# Mutating a minibinder against the arginine repressor

Target, the arginine repressor from the FCB group: MTEKARRHEQILALIRQEAIGTQEDLAKSLQESGILTTQSTLSKDIKELQVSKVPTGDGGFRYRIPETRSSLSGRGLFQRKLVDFVVGIDGAENMLVLKTITGHAQGVCEALDQAEWPEIVGTIAGENTIFVLCRSSEHREELGKRIAAFKGEI

Starting minibinder: SDEERKERVARRVMYQFQEKVLEAKDPADYPKYEEQLQAQLREQGLTDAEIERVAARARAFSAAVAMVPQ

The two are predicted to dock like this:
Amino acid sequence: MTEKARRHEQILALIRQEAIGTQEDLAKSLQESGILTTQSTLSKDIKELQVSKVPTGDGGFRYRIPETRSSLSGRGLFQRKLVDFVVGIDGAENMLVLKTITGHAQGVCEALDQAEWPEIVGTIAGENTIFVLCRSSEHREELGKRIAAFKGEI
Amino acid sequence: SDEERKERVARRVMYQFQEKVLEAKDPADYPKYEEQLQAQLREQGLTDAEIERVAARARAFSAAVAMVPQ
């Protein structure tokens, strides 16, 4: 097992077990586990592992594994995917465009499809982008606001 | 600063509200959770205008959740 692979495995284990909210705290926890690293290395690791920060409900944040299976309801899992992975909401005419963290568009799109919103004619997901075909420009605007509201942004 | 404190409080209270709404079995309970949110914000010293801005976002969130199957 490479040093990088060992470090990645430990990062995933730690963020499952602890509410770690900063790279500094993650580095400290890694050091206590016998792994020395730098902030620049951790930043690359976090990006490569596609780990994200999420709110903890007490005003803080924690790192989370994007594919963590959760006991949340379907609505809770959907909300979490939007918060964790959607980084942009835009649109043109009747096309809503969601930008995601690379590699996560498919999972977000599947969750969006399960909402079965009648404003949606169809969807296409790539690696970092979802196109949502809406029935009208008005529906596209409404849907964008609904998604932003569901993310807690408006 | 006091403004930063209010922002942290609002974020925490909103997160708690969202968890209650996402876990709720009956949308009829959403107004109760909003009342709790407003009371918490008032207790922490937010003005009526500041509370209403947060409450409007809370209502938008619960309306959006009501559109998703359980």
């Amino acid at each position: 097992m490479t040093e990088k692979a060992r470090r990645h495995e430990q990062i995933l284990a730690l963020i499952r077990q602890e509410a770690i909210g900063t790279q500094e705290d993650l580095a400290k926890s890694l050091q206590e586990s016998g792994i020395l690293t730098t902030q620049s290395t951790l930043s690359k690791d976090i990006k490569e592992l596609q780990v994200s920060k999420v709110p903890t409900g007490d005003g803080g944040f924690r790192y989370r594994i994007p594919e963590t299976r959760s006991s949340l309801s379907g609505r809770g899992l959907f909300q979490r995917k939007l918060v964790d992975f959607v980084v942009g909401i835009d649109g043109a005419e009747n096309m809503l465009v969601l930008k995601t963290i690379t590699g996560h568009a498919q999972g977000v799109c599947e969750a969006l499809d399960q909402a079965e919103w009648p404003e949606i004619v169809g969807t296409i997901a790539g690696e970092n982008t979802i196109f949502v075909l809406c029935r009208s420009s008005e529906h596209r605007e409404e849907l964008g606001k609904r998604i932003a509201a569901f993310k807690g942004e408006i | 600063s006091d403004e930063e404190r209010k922002e942290r409080v609002a974020r925490r209270v909103m997160y708690q509200f969202q968890e209650k709404v996402l876990e709720a079995k009956d949308p009829a309970d959403y107004p109760k959770y909003e009342e709790q949110l407003q009371a918490q914000l008032r207790e922490q010293g937010l003005t009526d205008a500041e509370i209403e801005r947060v409450a409007a976002r809370a209502r938008a969130f619960s309306a959006a959740v009501a559109m998703v199957p359980q």

The structures here are computed rather than measured, so read every effect on binding as a prediction.

## Helix 2

Round 1. What does P27E, in the binder's second helix, do?

Result: The mutation is expected to help, and it enters the baseline, the best design so far and the parent of the next round. Binder P27 has no stable contact with the target, whereas E27 forms a salt bridge with target R75. Pairing these opposite charges plausibly explains the gain. The backbone hydrogen bonds to that arginine also move, from binder L22 and A24 to V65 and V68, and binder Y15 settles against target R16.

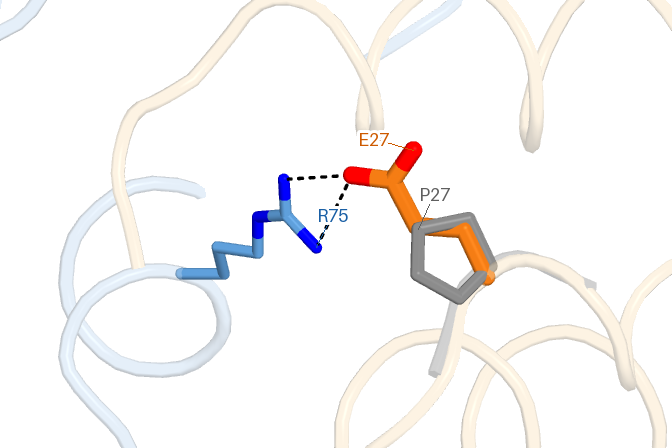
P27E near target R75, with the old binder overlaid on the new pose, the old side chain gray, the new one orange and the target blue. In every panel, a dashed line is a polar contact in that particular model; only those that persist from model to model count as bonds in the text.

## Helix 3 and the tail, with helix 1

Round 2. How does the helix 3 pair R57H/M67K fare?

Result: This variant is predicted to bind better and becomes the baseline. Binder H57 still rests against target I154 but lacks the hydrogen bond from R57 to the backbone of target G152, which binder Q18 now engages. K67 retains the backbone hydrogen bond to target W117 and the contact with target R146, but loses methionine's packing against W117 and brings two positive charges together. These contacts do not clearly explain the gain, and neither mutation can be credited alone.

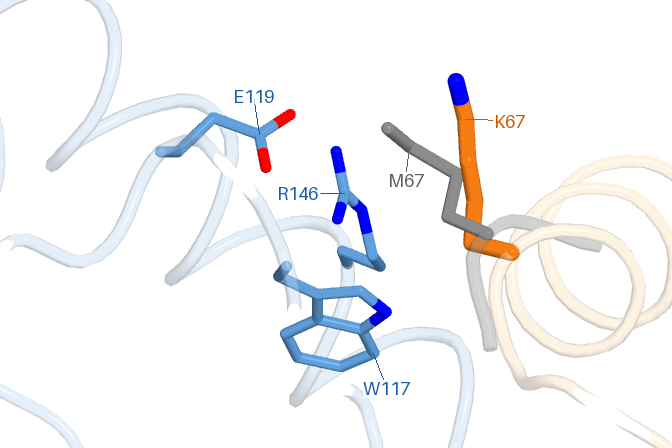
M67K with target W117, E119 and R146.

Round 3. What follows from V68P in the binder's tail loop?

Result: It is predicted to be highly damaging, so the baseline stands. Binder V68 lies against target R75, F78 and F150, and its backbone hydrogen-bonds to R75. With proline, no reliable bound arrangement emerges. Its ring restricts the backbone and may keep the tail from fitting this patch.

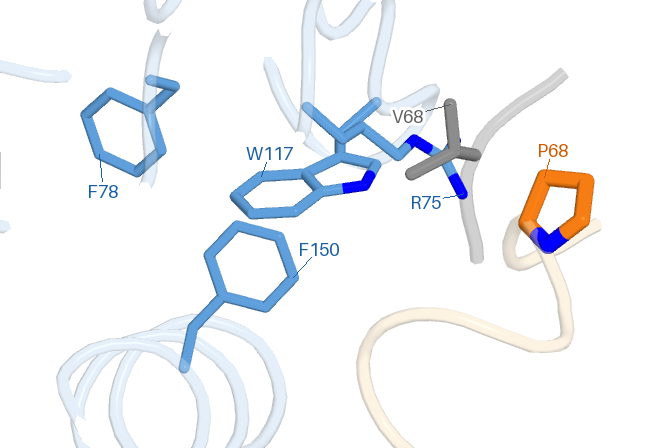
V68P among target R75, F78, W117 and F150.

Round 4. What about E7R/K67L, in helices 1 and 3?

Result: The pair is computed to be favorable, and both mutations carry forward. Binder position 7 has no lasting target contact before or after. L67 keeps the backbone hydrogen bond to target W117 and lies against target R146 without lysine's positive charge. New contacts join binder R12 to target Q17, binder L22 to target F150, and binder V68 to target W117. Relief of repulsion is a reasonable inference, though E7R may contribute.

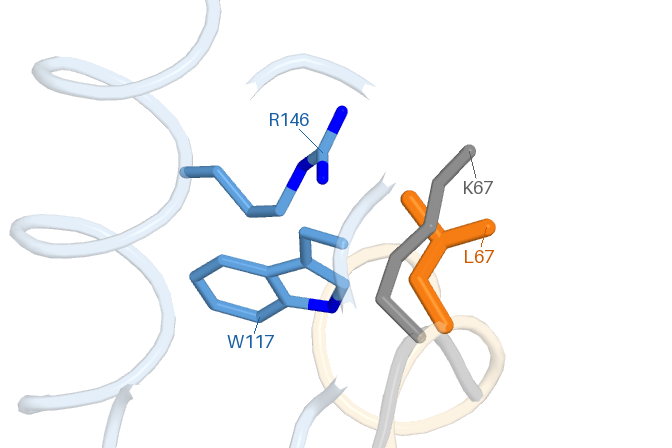
K67L beside target W117 and R146.

Round 5. How do the conservative mutations R12K/L67V affect the design?

Result: The variant is expected to be a much weaker binder and is dropped. In the baseline, binder R12 touches target Q17, while L67 engages target W117 and R146. The variant cannot be placed on the target with confidence. Valine branches close to the backbone and suits helices less well than leucine, but its effect cannot be separated from that of R12K.

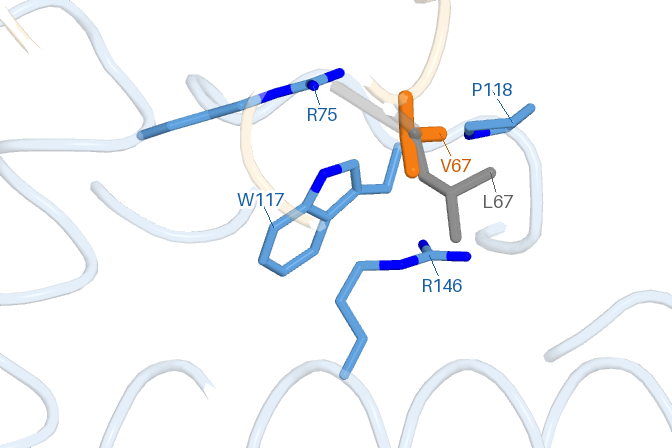
L67V with target R75, W117, P118 and R146.

Round 6. What comes of V65Y/L67R, near the end of helix 3?

Result: Together they are expected to hurt badly, and neither is kept. Binder V65 nestles against target R75 and F150, and L67 against target R146; the variant's contacts are too uncertain to describe. Tyrosine may be too large for the valine's space, arginine may repel target R146, or both.

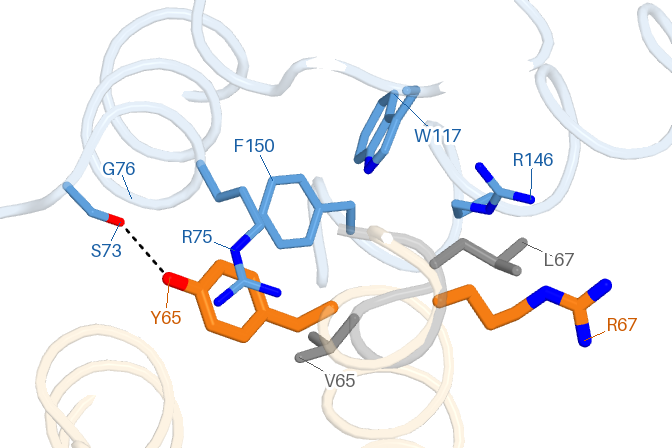
V65Y/L67R with target R75, G76, W117, R146 and F150.

Round 7. Does A66H, between those two positions, make a difference?

Result: The design is predicted to bind far worse, so A66 stays. Alanine and histidine both only graze target R75. Farther away, binder R12 loses its contact with target Q17, and binder Y15 with target R16. This suggests a shift in how helix 1 sits, though the local contacts do not explain the penalty.

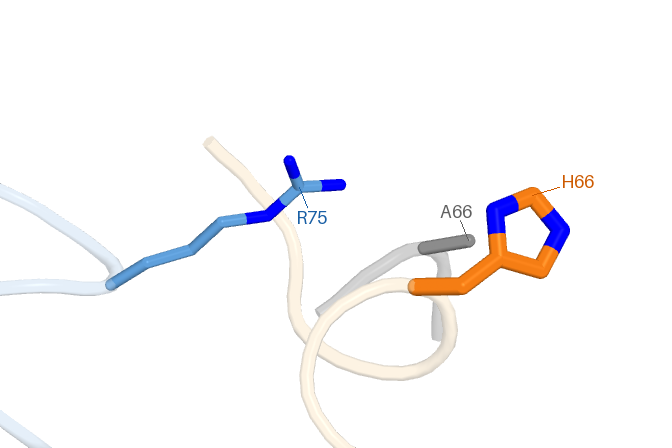
A66H next to target R75.

Round 8. What happens with A64R, also in helix 3?

Result: The mutation is computed to be strongly unfavorable and is set aside. The methyl group of binder A64 sits against target F150, whereas the arginine variant has no dependable binding pose. A long, charged side chain probably fits poorly where the helix approaches an aromatic ring so closely.

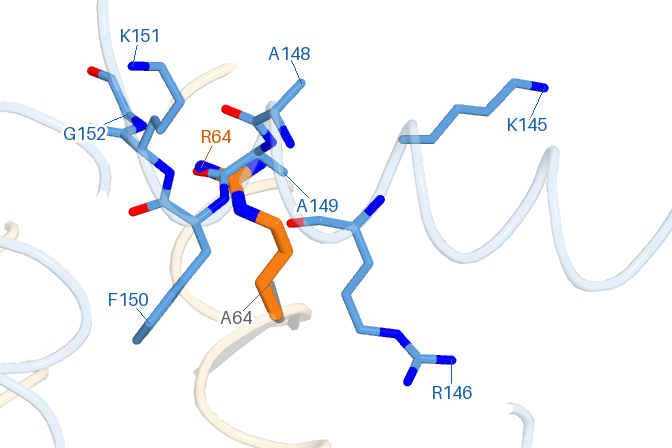
A64R overlaid on the baseline pose, with target K145, R146, A149 and F150.

Round 9. How does R5W/A64F, adding aromatic rings to helices 1 and 3, compare?

Result: This design is expected to be a far weaker binder, leaving the baseline unchanged. Binder R5 has no persistent target contact, A64 meets target F150, and the variant's placement is unresolved. Phenylalanine matches the nonpolar character of that spot but may crowd it, although R5W could share the blame.

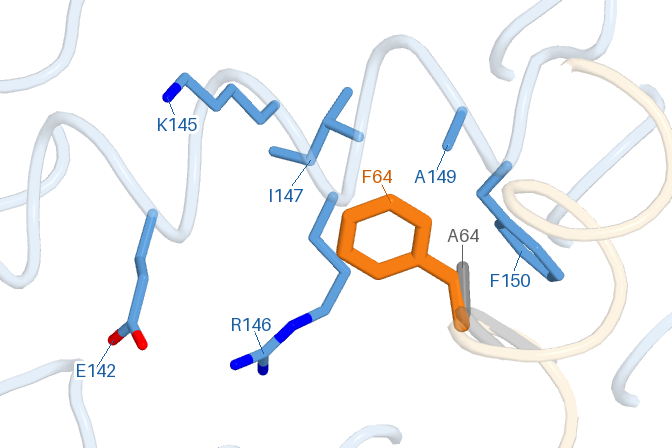
A64F overlaid on the baseline pose, with target E142, R146, A149 and F150.

Round 10. And the smaller substitution A64N, by itself?

Result: It is predicted to be severely damaging, and alanine is retained. No trustworthy interface replaces the one in which binder A64 touches target F150. Charged, aromatic and polar replacements have now fared alike, so limited room is the simplest shared explanation.

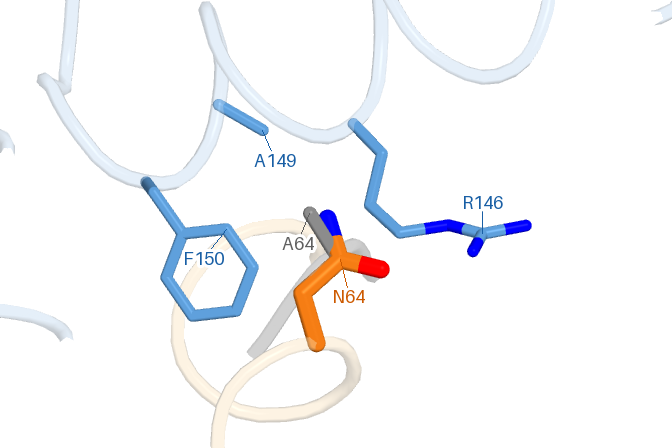
A64N beside target R146, A149 and F150.

Round 11. What is the effect of E4D/L67P, in helices 1 and 3?

Result: The pair is expected to hurt greatly and is discarded. Binder E4 makes no consistent target contact, while L67 lies against target R146 and hydrogen-bonds through its backbone to target W117. The variant finds no convincing position on the target. Proline is the likelier cause, since it lacks an amide hydrogen and can distort a helix, but it is not tested alone.

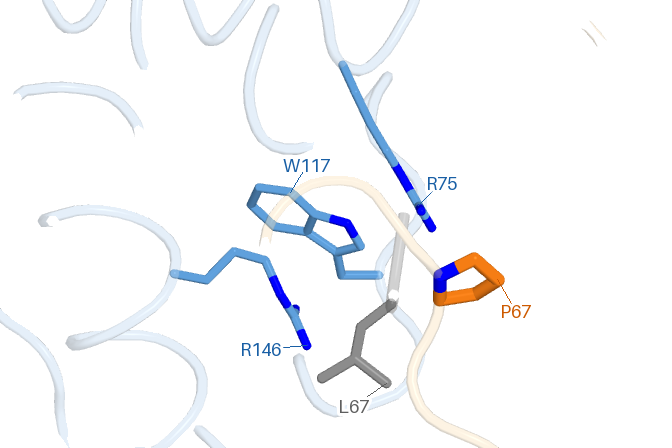
L67P with target R75, W117 and R146.

## Along helices 1 and 3

Round 12. Where does L22H/A60P, with one mutation in each helix, lead?

Result: The variant is predicted to bind much worse and is not adopted. Binder L22 fits against target R75, G76, Q79 and F150, while A60 only brushes target A149. After the mutations, the bound geometry is uncertain. Polar histidine may fill leucine's place poorly, and proline may kink helix 3.

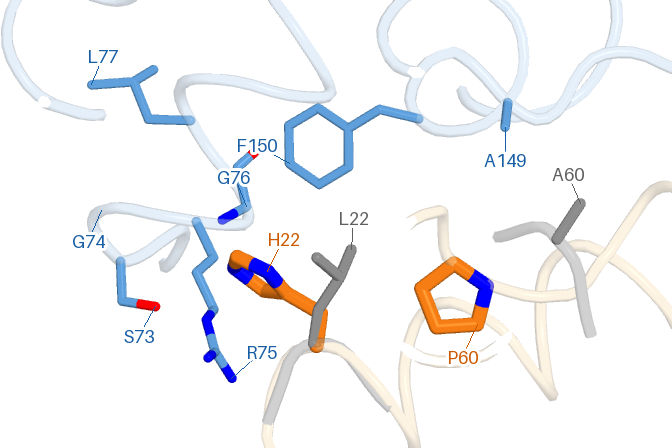
L22H/A60P overlaid on the baseline pose, with target R75, G76, A149 and F150.

Round 13. What do two phenylalanines, E19F/L67F, bring?

Result: The combination is computed to be very unfavorable, so the baseline holds. Binder E19 forms a salt bridge with target R16, which phenylalanine cannot make. At binder position 67, a rigid ring may fit less easily than leucine beside target W117 and R146. With no credible model of the new complex, either explanation remains open.

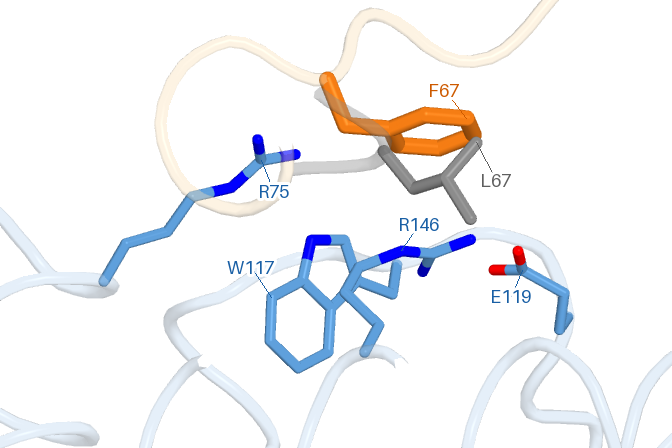
L67F among target R75, W117, E119 and R146.

## The tail loop, with helix 1

Round 14. How does the design respond to A10V/P69R?

Result: It is expected to be a much weaker binder, and both mutations are left behind. Binder A10, in helix 1, scarcely reaches target I154, and P69, in the tail, rests on target A115. The new contacts cannot be assigned reliably. Losing proline may loosen the tail and give up a small nonpolar contact, though A10V may matter too.

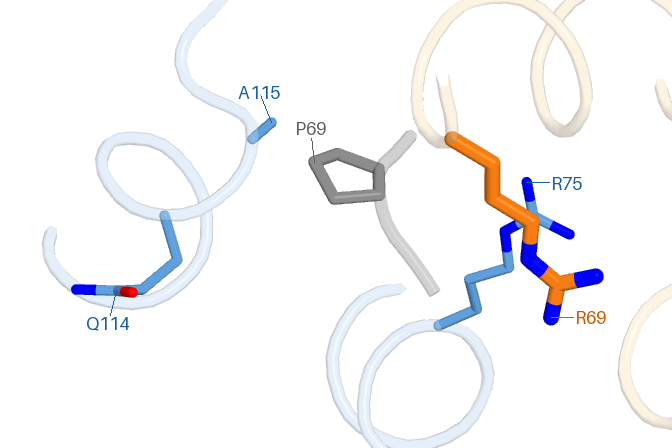
P69R overlaid on the baseline pose, with target R75, Q114 and A115.

Round 15. What does V68R do in the tail?

Result: The mutation is predicted to be very damaging and is rejected. Binder V68 occupies a patch formed by target R75, F78, W117 and F150; with arginine, no well-defined complex appears. Burying a positive charge in this largely nonpolar site, next to another arginine, is probably costly.

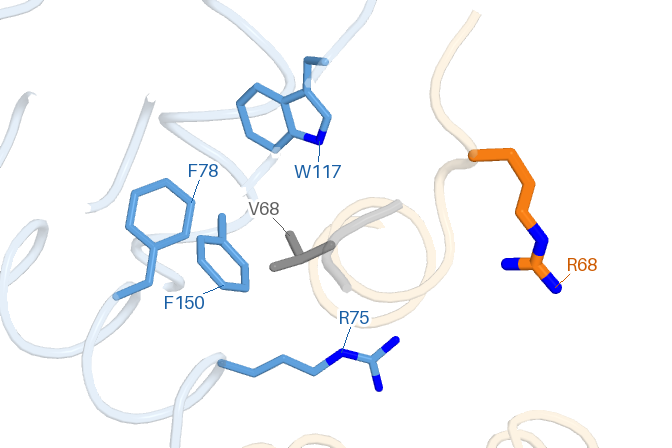
V68R overlaid on the baseline pose, with target R75, F78, W117 and F150.

Round 16. What about Q18M/V68W, in helix 1 and the tail?

Result: The pair is predicted to be advantageous and joins the baseline. Binder W68 keeps valine's packing against target R75, F78, W117 and F150 and extends it to G74, Q114 and A115. Binder M18 leans on target G152, replacing glutamine's hydrogen bond to that residue's backbone. Target R75 now hydrogen-bonds to the backbone of binder V21, L22 and A24 instead of V65 and V68. Binder L22 loses contact with target F150, and binder Q70 with target R75. Tryptophan's broad ring plausibly fills the aromatic patch more completely, but neither mutation is tested separately.

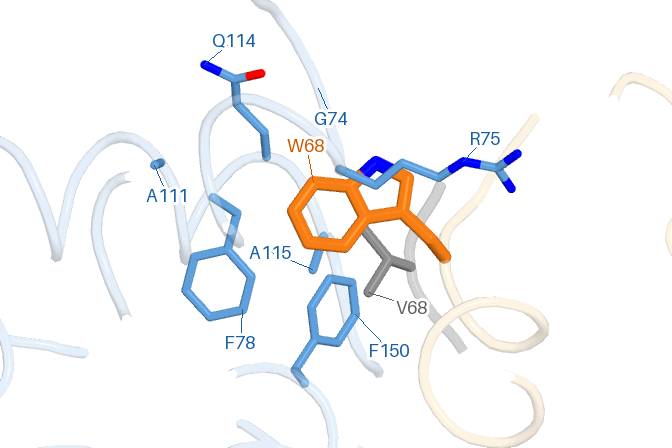
V68W among target G74, R75, F78, A111, Q114, A115 and F150.

## The whole interface

The best design overall carries E7R/Q18M/P27E/R57H/M67L/V68W and is predicted to bind far better than the starting minibinder.

Its sequence: SDEERKRRVARRVMYQFMEKVLEAKDEADYPKYEEQLQAQLREQGLTDAEIERVAAHARAFSAAVALWPQ

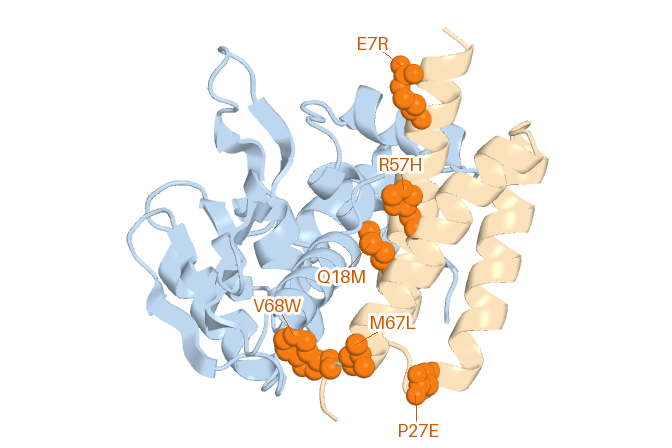
The final complex, with the target pale blue, the binder pale orange and side chains that differ from the start as orange spheres.

## What this target wants from a binder

The predictions favor nonpolar packing around target F78, W117 and F150. The binder supplies a broad aromatic at 68, alanine at 64, compact V65 and aromatic F61, with P69 against target A115. At binder position 67 they lean toward leucine, uncharged beside target R146 and hydrogen-bonded through its backbone to target W117, although this position never changes alone.

Target R75 is met by the backbone of binder V21, L22 and A24, with the L22 side chain packed alongside. Glutamate is favored at binder position 27, though its salt bridge is not among the final contacts. Elsewhere, binder R11, M14, V54 and H57 gather around target I154, and binder R8 pairs with target E18 and E32.

The predictions argue against enlarging binder A64, against histidine at 66, and against proline or arginine at 68. More tentatively, since the evidence comes from paired mutations, they discourage prolines in helix 3 and replacing binder E19, L22, V65 or P69.